A binder for this site faces a mixed chemical problem: the helices and loops of the target, a 23S rRNA-associated protein from Rhodanobacteraceae, place greasy side chains beside charged ones and exposed backbone. Covering the greasy parts must not leave buried polar groups without partners.

Target sequence: MALKPGHYRLLVWQEAMRLVRQVYLVTDGMPGKERYGLQSQIRRAVTSIPSNIAEGAARGSKAEYMRFLQIARGSLMELDTQLLLGQDLGYLGYDDGLRSAMESVLVKLNGLISSKQTGGKRA

Starting nanobody: QVQLQESGGGLVQAGGSLRLSCAASGSTISAYQMTWYRQAPGKQREWVATMYINGGTMYASSVEGRFTLSRDNAKNTVYLQMNSLKPEDTAVYYCNLQRGRASYWGQGTQVTVSS

Predicted starting complex, target first:
Amino acid sequence: MALKPGHYRLLVWQEAMRLVRQVYLVTDGMPGKERYGLQSQIRRAVTSIPSNIAEGAARGSKAEYMRFLQIARGSLMELDTQLLLGQDLGYLGYDDGLRSAMESVLVKLNGLISSKQTGGKRA
Amino acid sequence: QVQLQESGGGLVQAGGSLRLSCAASGSTISAYQMTWYRQAPGKQREWVATMYINGGTMYASSVEGRFTLSRDNAKNTVYLQMNSLKPEDTAVYYCNLQRGRASYWGQGTQVTVSS
């Protein structure tokens, strides 16, 4: 059954889905000892981003939508921290493509949060 | 010691194609995450595309659909097929191999796309 919910049209959701794929590719090279440790934590954080965007978009109020968008942004910050830990521990290298993708999602989340906070009549 | 040699750059008219090669010696290229970067004079280095250890690929939005990564393990080489080239693709292209803290760079190959 193919669902056609409105969040499929959100660029931020689409980019967050691509970010999940990229983080799974990036973390696939981490040592097996981290499968249930840092790797699992990173993958949990990244999957939360599009999940919270989708859940917020399904809510019936602006306040709830805003709440879930802010949770998604928080998950993105958690992901950033965990990736930096992976770099610091020597498991991951610097990945410009990944950083660019994360920045794009953050910019779009911030823009969407800002437009909802100002009443949504601008633009 | 891991060494990388880029090749395949050159001058091409807009709309044309080039295939860049990154040949590795001193290690097996498939054990590493491989990234193409590019840098135009006076500009910051720009991510182009990455092939991950499991063979999955990701591309910058500016090149997706036009550029394709592939790998030939027998020749220990990764390729970047660049189609529908535009003047803004003009840059020195570098390959980078990375695994954890280990990171190796080639010397670069010039790509020039004339309008």

Every structure and binding effect here is computed, not measured. Residues are numbered sequentially along each chain, not by an antibody scheme. Changes are always in the nanobody, and each candidate is compared with the current lead, initially the starting sequence.

## Candidate 1

Nanobody Tyr52 hydrogen-bonds to target Gln22 and Asp95 and rests against Leu25 and Val26. Gln33 also bonds to target Asp95, and Tyr59 grazes Arg18. Do Gln33→Phe, Tyr52→Phe and Tyr59→Phe leave binding intact?

Result: No, predicted binding is severely impaired, with no reliable placement. Removing both donors to Asp95 may be responsible.

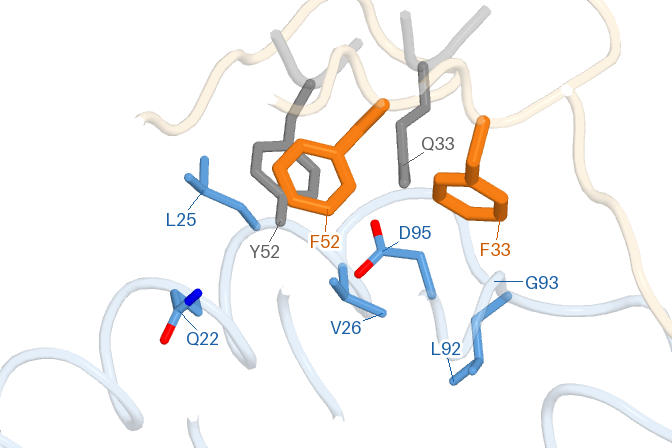
Tyr52→Phe and Gln33→Phe near Gln22, Leu25 and Asp95, with old side chains gray, new ones orange and target residues blue. Only one of the repeated predictions is pictured each time, with dashes for its possible hydrogen bonds; the text goes by what most predictions agree on, which may be fewer bonds.

## Candidate 2

Is the effect of Tyr52→Asn alone, at the same target Gln22–Asp95 patch, positive, negative or null?

Result: Strongly negative in the prediction, and the pose is uncertain. This lead may depend on tyrosine's reach.

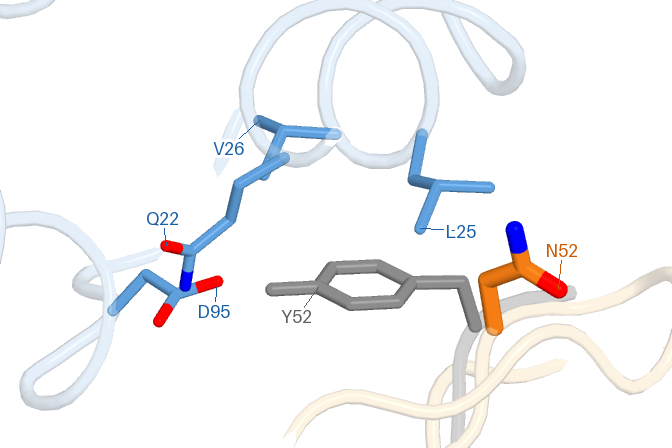
Tyr52→Asn laid onto the earlier pose, with Gln22, Leu25, Val26 and Asp95.

## Candidate 3

Nanobody Asn54 bonds to target Asp28, while Arg101 bonds to the Asp88 backbone and touches Gly90. Is binding gained or reduced with Tyr52→Phe, Asn54→Asp and Arg101→Asn?

Result: Greatly reduced, by prediction, leaving no trustworthy complex. Repulsion between the new aspartate and target Asp28 could contribute.

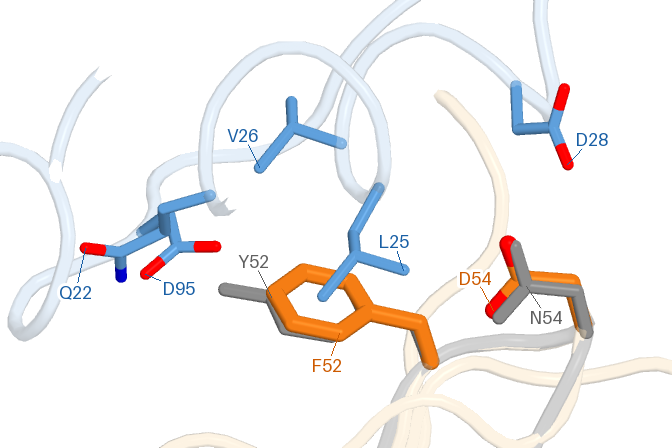
Tyr52→Phe and Asn54→Asp laid onto the earlier pose, with Gln22, Asp28 and Asp95.

## Candidate 4

Nanobody Thr57 makes a backbone hydrogen bond with target Arg21. Does Thr57→Ser, together with Tyr52→Thr and Arg101→Thr, leave binding intact?

Result: No, modelled binding falls sharply. Without a dependable pose, no single change can be blamed.

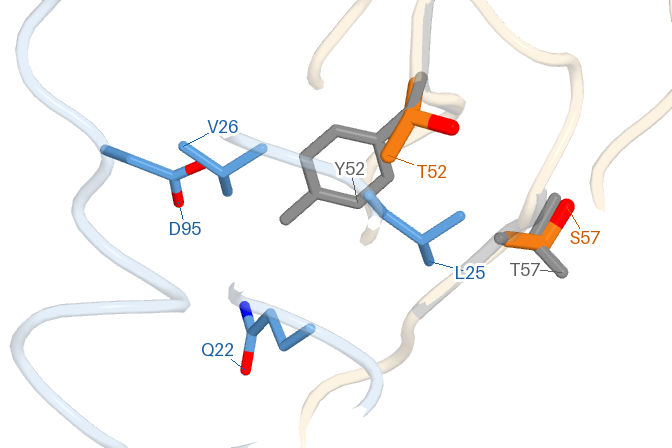
Tyr52→Thr and Thr57→Ser laid onto the earlier pose, with Gln22, Leu25 and Asp95.

## Candidate 5

Is the effect of Tyr52→Ser, which keeps a hydroxyl but drops the ring covering target Leu25 and Val26, positive, negative or null?

Result: Negative, as computed. Serine touches target Leu25 and bonds to Asp28, but seems too short for Gln22 and Asp95. Nanobody Tyr37 also loses its bond to target Asp96.

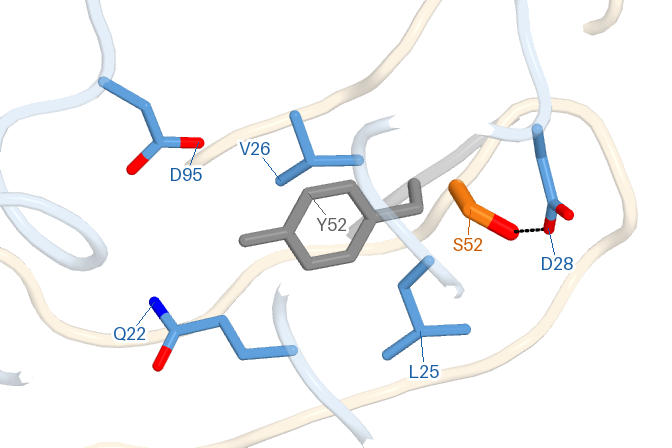
Tyr52→Ser with Gln22, Leu25, Asp28 and Asp95.

## Candidate 6

In the nanobody's CDR3 loop, Gln98 touches target Gly93 and bonds to the Tyr94 backbone, while Arg99 has no lasting partner. Is binding gained or reduced with Gln98→Asn and Arg99→Trp, plus Thr57→Trp beside target Arg21?

Result: Gained, in the prediction, and this becomes the current lead. Trp99 lies against target Gly29, Tyr91, Leu92 and Gly93, and nanobody Gly100 gains a backbone-to-backbone bond with Leu92. Asn98 keeps the Tyr94 bond, while Trp57 only brushes target Leu25. A broad ring plausibly suits the open surface around glycines, though the three changes share the credit.

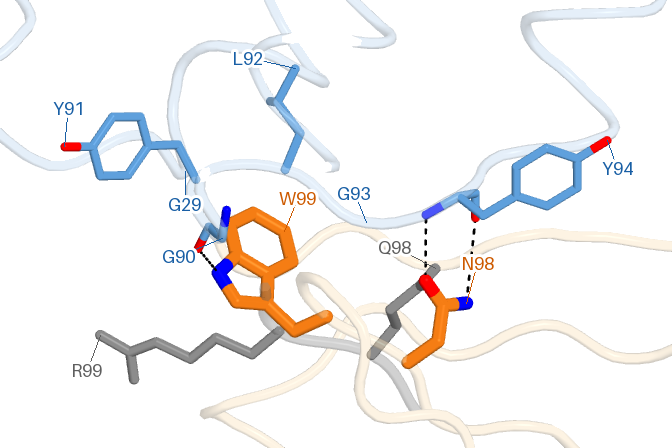
Arg99→Trp and Gln98→Asn with Gly29, Tyr91, Leu92, Gly93 and Tyr94.

## Candidate 7

Nanobody Tyr52 still bonds to target Gln22 and Asp95. Does Tyr52→Trp leave binding intact?

Result: No, it impairs predicted binding. Tryptophan covers target Leu25 and Val26 and bonds to Asp95, but no longer to Gln22. Its bulk may shift the nanobody, since Trp99 loses target Gly29.

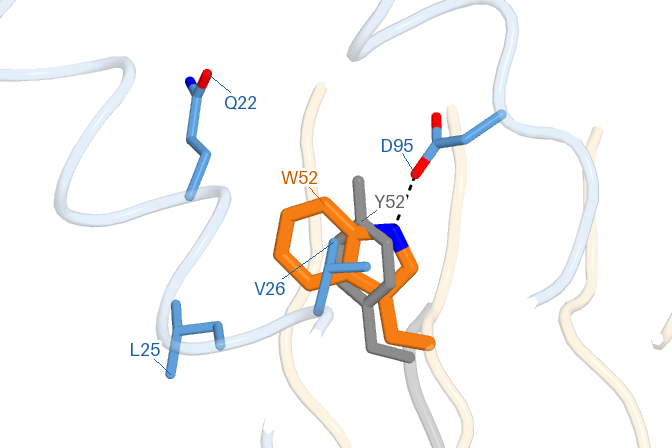
Tyr52→Trp with Gln22, Leu25, Val26 and Asp95.

## Candidate 8

Nanobody Gln33 now bonds to the target's Tyr94 backbone, Met58 touches Gln22, and Trp99 covers the Tyr91–Gly93 loop. Is the effect of Gln33→Leu, Met58→Leu and Trp99→Arg positive, negative or null?

Result: Negative, by prediction. Leu58 keeps target Gln22, but Leu33 meets Gly93 and Asp95 without hydrogen bonding, and Arg99 merely skims the loop. Either loss could matter.

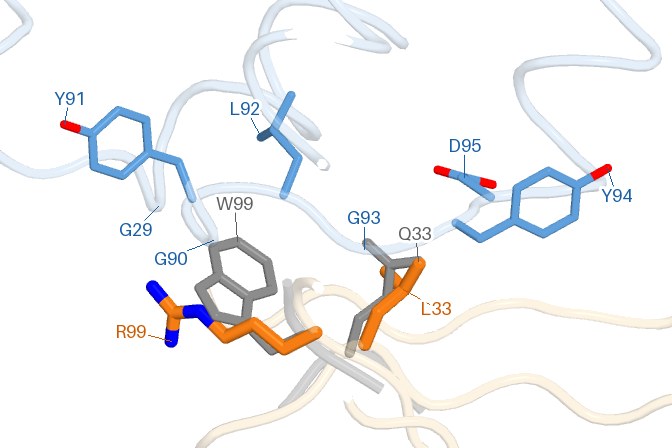
Trp99→Arg and Gln33→Leu with Gly29, the Gly90–Tyr94 stretch and Asp95.

## Candidate 9

Nanobody Gly100 pairs with the target's Leu92 backbone, next to Trp99, and Met58 touches Gln22. Is binding gained or reduced with Met58→Phe, Trp99→Arg and Gly100→Arg?

Result: Greatly reduced in the model. Phe58 meets target Arg18, Arg21 and Gln22, but Arg99 finds no stable contact and Arg100 trades Leu92 for Gly90. Nanobody Arg101 also loses a salt bridge to target Asp88, suggesting that CDR3 is unseated.

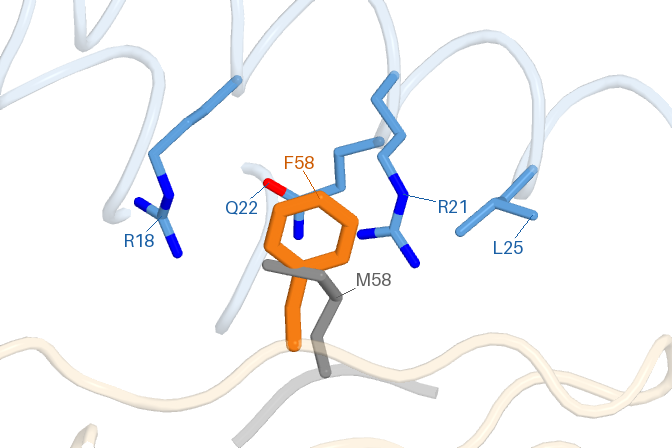
Met58→Phe with Arg18, Arg21, Gln22 and Leu25.

## Candidate 10

Nanobody Tyr52 spans target Gln22, Leu25, Val26 and Asp95. Does Tyr52→Asn leave binding intact in the current lead?

Result: Yes, and it improves predicted binding, giving a new lead. Asn52 bonds to target Asp28 and the Leu25 backbone, while nanobody Gln33 and Thr35 take over Asp95. The same change fared badly in candidate 2, so the changes from candidate 6 probably supply the grip that permits this rearrangement.

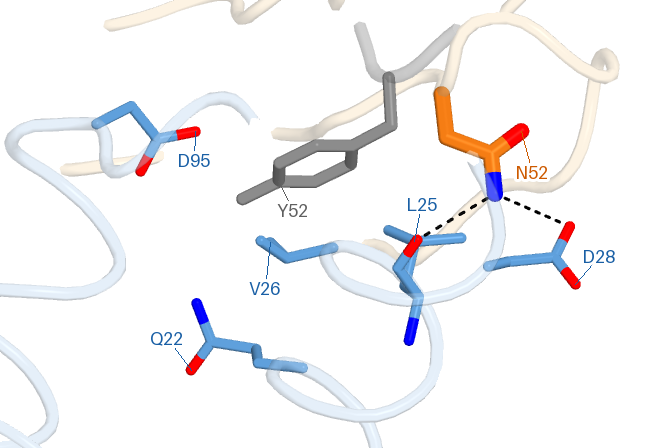
Tyr52→Asn with Gln22, Leu25, Asp28 and Asp95.

## Candidate 11

Nanobody Met58 now lies along target Arg18, Arg21 and Gln22, Trp99 adds a bond to the Gly90 backbone, and Arg101 pairs with Asp88. Is the effect of Met58→Gln, Trp99→Phe and Arg101→His positive, negative or null?

Result: Strongly negative, as computed, with no credible pose. Phenylalanine cannot donate tryptophan's hydrogen bond, which is one possible cause.

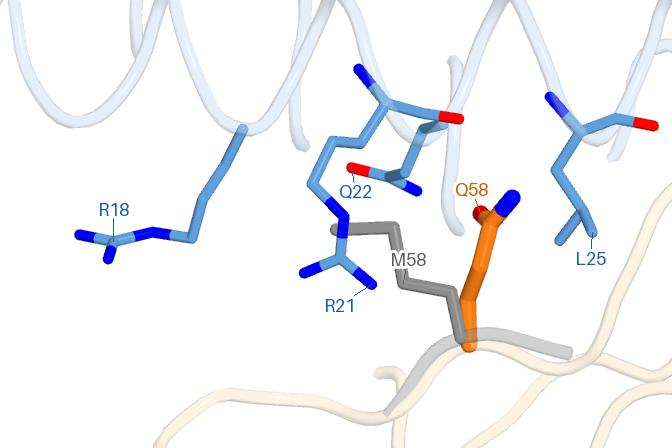
Met58→Gln laid onto the earlier pose, with Arg18, Arg21 and Gln22.

## Candidate 12

Nanobody Met34 and Tyr59 have no persistent target contacts, while Arg101 forms its salt bridge with target Asp88. Is binding gained or reduced with Met34→Leu, Tyr59→Asn and Arg101→Asn?

Result: Gained, by prediction, and all three changes are carried forward. Asn59 makes a backbone bond with target Arg18, which nanobody Ser61 now also touches. Leu34 stays off the target, and Asn101 only grazes target Gln87 and Asp88. A closer fit around Arg18 may explain the gain.

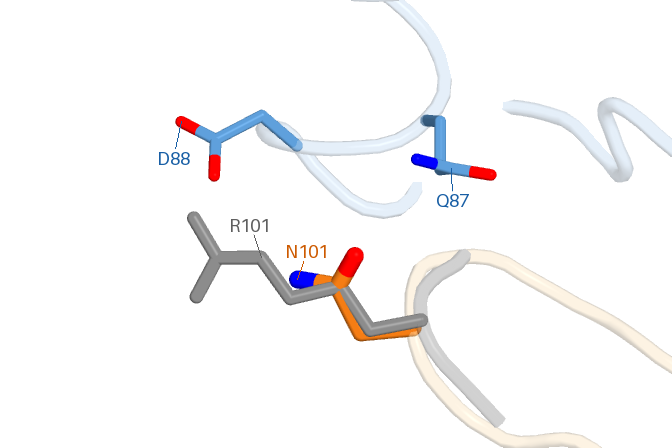
Arg101→Asn with Gln87 and Asp88.

## Candidate 13

Nanobody Asn52 bonds to target Leu25 and Asp28, Asn98 brushes Gly93 through Asp95, and Trp99 covers the adjoining loop. Do Asn52→Tyr, Asn98→Gln and Trp99→Leu leave binding intact?

Result: No, predicted binding suffers badly. Tyr52 regains target Gln22 and Asp95 and Gln98 meets Gly93 and Tyr94, but Gln33 and Thr35 lose their Asp95 bonds. Leu99 reaches only target Gly90 and Leu92, and is probably too small.

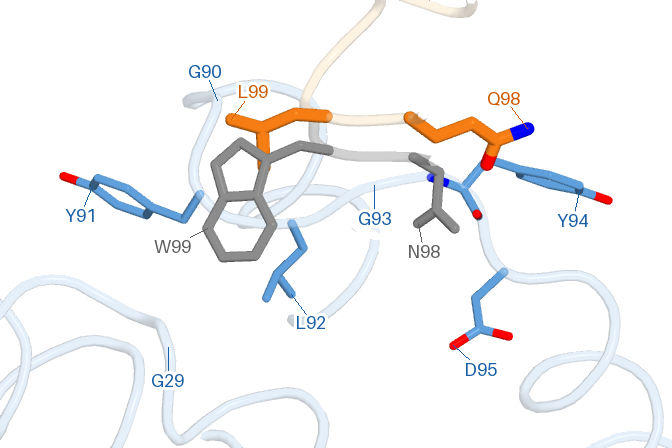
Trp99→Leu and Asn98→Gln with Gly29 and the Gly90–Asp95 stretch.

## Candidate 14

Nanobody Asn101 scarcely contacts target Gln87 and Asp88. Is the effect of Asn101→Arg positive, negative or null?

Result: Essentially null in the prediction, so the lead keeps Asn101. The salt bridge to target Asp88 returns, but water may compete too well for it to help. Candidate 12's gain therefore probably comes from position 34, 59 or both.

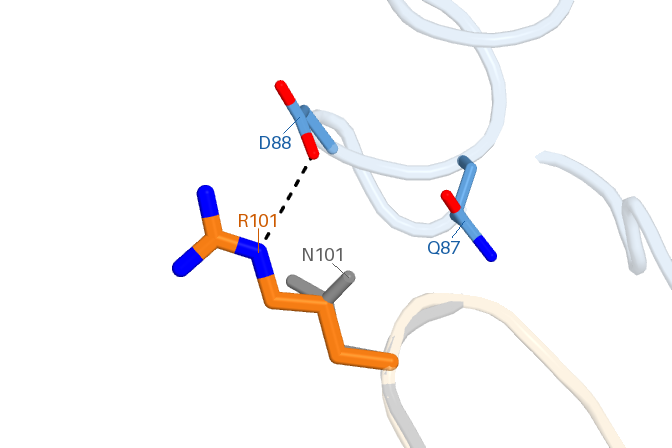
Asn101→Arg with Gln87 and Asp88.

## Candidate 15

Nanobody Ile53 and Trp99 both touch target Gly29, and Gly100 bonds to Leu92. Is binding gained or reduced with Ile53→Val, Trp99→Phe and Gly100→His?

Result: Greatly reduced, as modelled. Val53 hardly reaches target Gly29, Phe99 makes no sustained contact, and His100 bonds to the Gly90 backbone instead of Leu92. As in candidate 9, a side chain at 100 may prevent the loops from lying close.

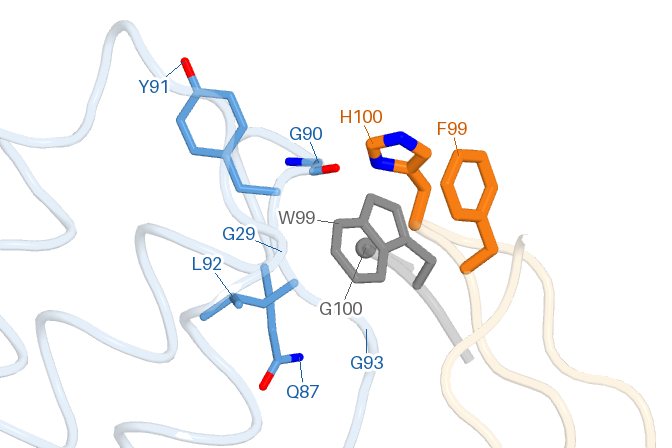
Gly100→His and Trp99→Phe with Gly29, Gly90, Tyr91 and Leu92.

## Candidate 16

Nanobody Trp57 lightly touches target Leu25, while Asn98 and Trp99 face the Gly90–Asp95 loop. Do Trp57→Thr, Asn98→Gln and Trp99→Leu leave binding intact?

Result: No, predicted binding drops steeply and the placement is unresolved. Losing Trp99 is again a suspect, though never tested alone.

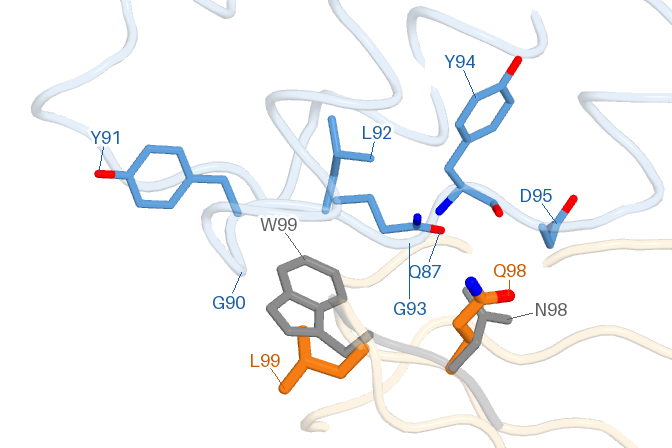
Trp99→Leu and Asn98→Gln laid onto the earlier pose, with Gly90 through Asp95.

## Candidate 17

Nanobody Thr35 bonds to target Asp95, Thr50 touches Leu25, and Met58 lies along Arg18, Arg21 and Gln22. Is the effect of Thr35→His, Thr50→Leu and Met58→His positive, negative or null?

Result: Strongly negative, by prediction. All three new residues meet target Asp95, with His58 bonding to it and His35 bonding to the Tyr94 backbone. Nanobody Gln33 loses its bonds to target Gly93 and Asp95, suggesting crowding around the aspartate.

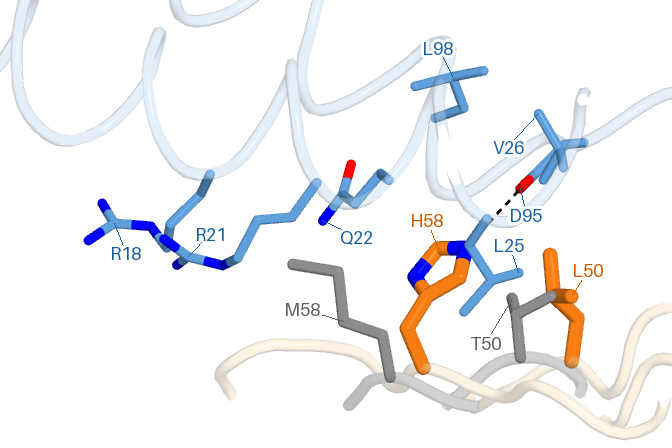
Met58→His and Thr50→Leu with Arg18, Gln22, Leu25 and Asp95.

## Candidate 18

Is binding gained or reduced with Met58→Phe alone, replacing the flexible chain beside target Arg18, Arg21 and Gln22?

Result: Reduced, as computed. The ring keeps target Gln22 but leaves both arginines for Leu25 and Val26, and nanobody Gln33 loses Gly93 and Asp95. A rigid ring seems to fit this helix less well than methionine.

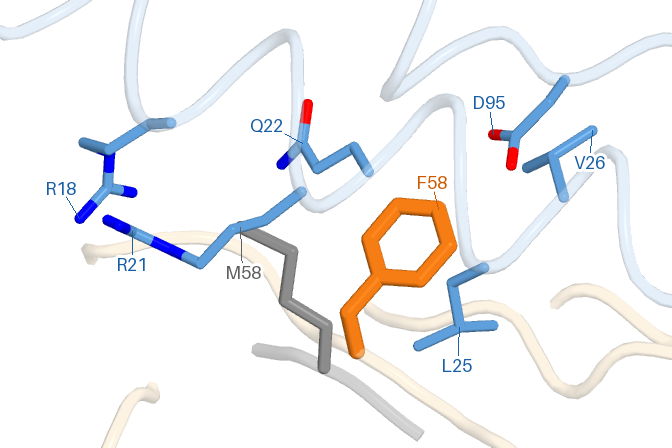
Met58→Phe with Arg18, Arg21, Gln22, Leu25 and Val26.

## What this target wants

The best design is candidate 12, which has a confidently modelled interface and is predicted to bind far better than the start. It carries Met34→Leu, Tyr52→Asn, Thr57→Trp, Tyr59→Asn, Gln98→Asn, Arg99→Trp and Arg101→Asn.

Final nanobody: QVQLQESGGGLVQAGGSLRLSCAASGSTISAYQLTWYRQAPGKQREWVATMNINGGWMNASSVEGRFTLSRDNAKNTVYLQMNSLKPEDTAVYYCNLNWGNASYWGQGTQVTVSS

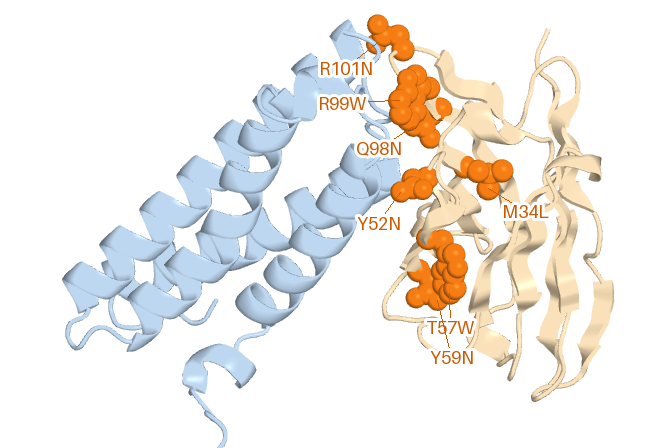
The final complex, with the target pale blue, the nanobody pale orange and side chains that differ from the start as orange spheres.

The predictions favor a broad ring with a hydrogen-bond donor, Trp99, against target Gly29 and the Gly90–Leu92 loop, followed by Gly100 for backbone pairing. Every candidate replacing Trp99 falls behind, although always alongside other changes.

They also favor neutral polar partners for two target aspartates: Gln33 and Thr35 for Asp95, and Asn52 and Asn54 for Asp28. Asparagine at 52 helps only in the background containing Trp57, Asn98 and Trp99; the starting sequence prefers tyrosine. Flexible Met58 suits the target's Arg18–Gln22 helix, with Asn59 beside Arg18. Framework Arg45 and Glu64 form salt bridges with target Asp96 and Arg18, and Tyr37 and Trp47 add contacts around Gly97, though none of these four is varied.

The predictions argue against tryptophan at 52 and phenylalanine at 58 and, less directly, against large side chains at 100 or crowding around target Asp95. A salt bridge from position 101 to target Asp88 appears optional.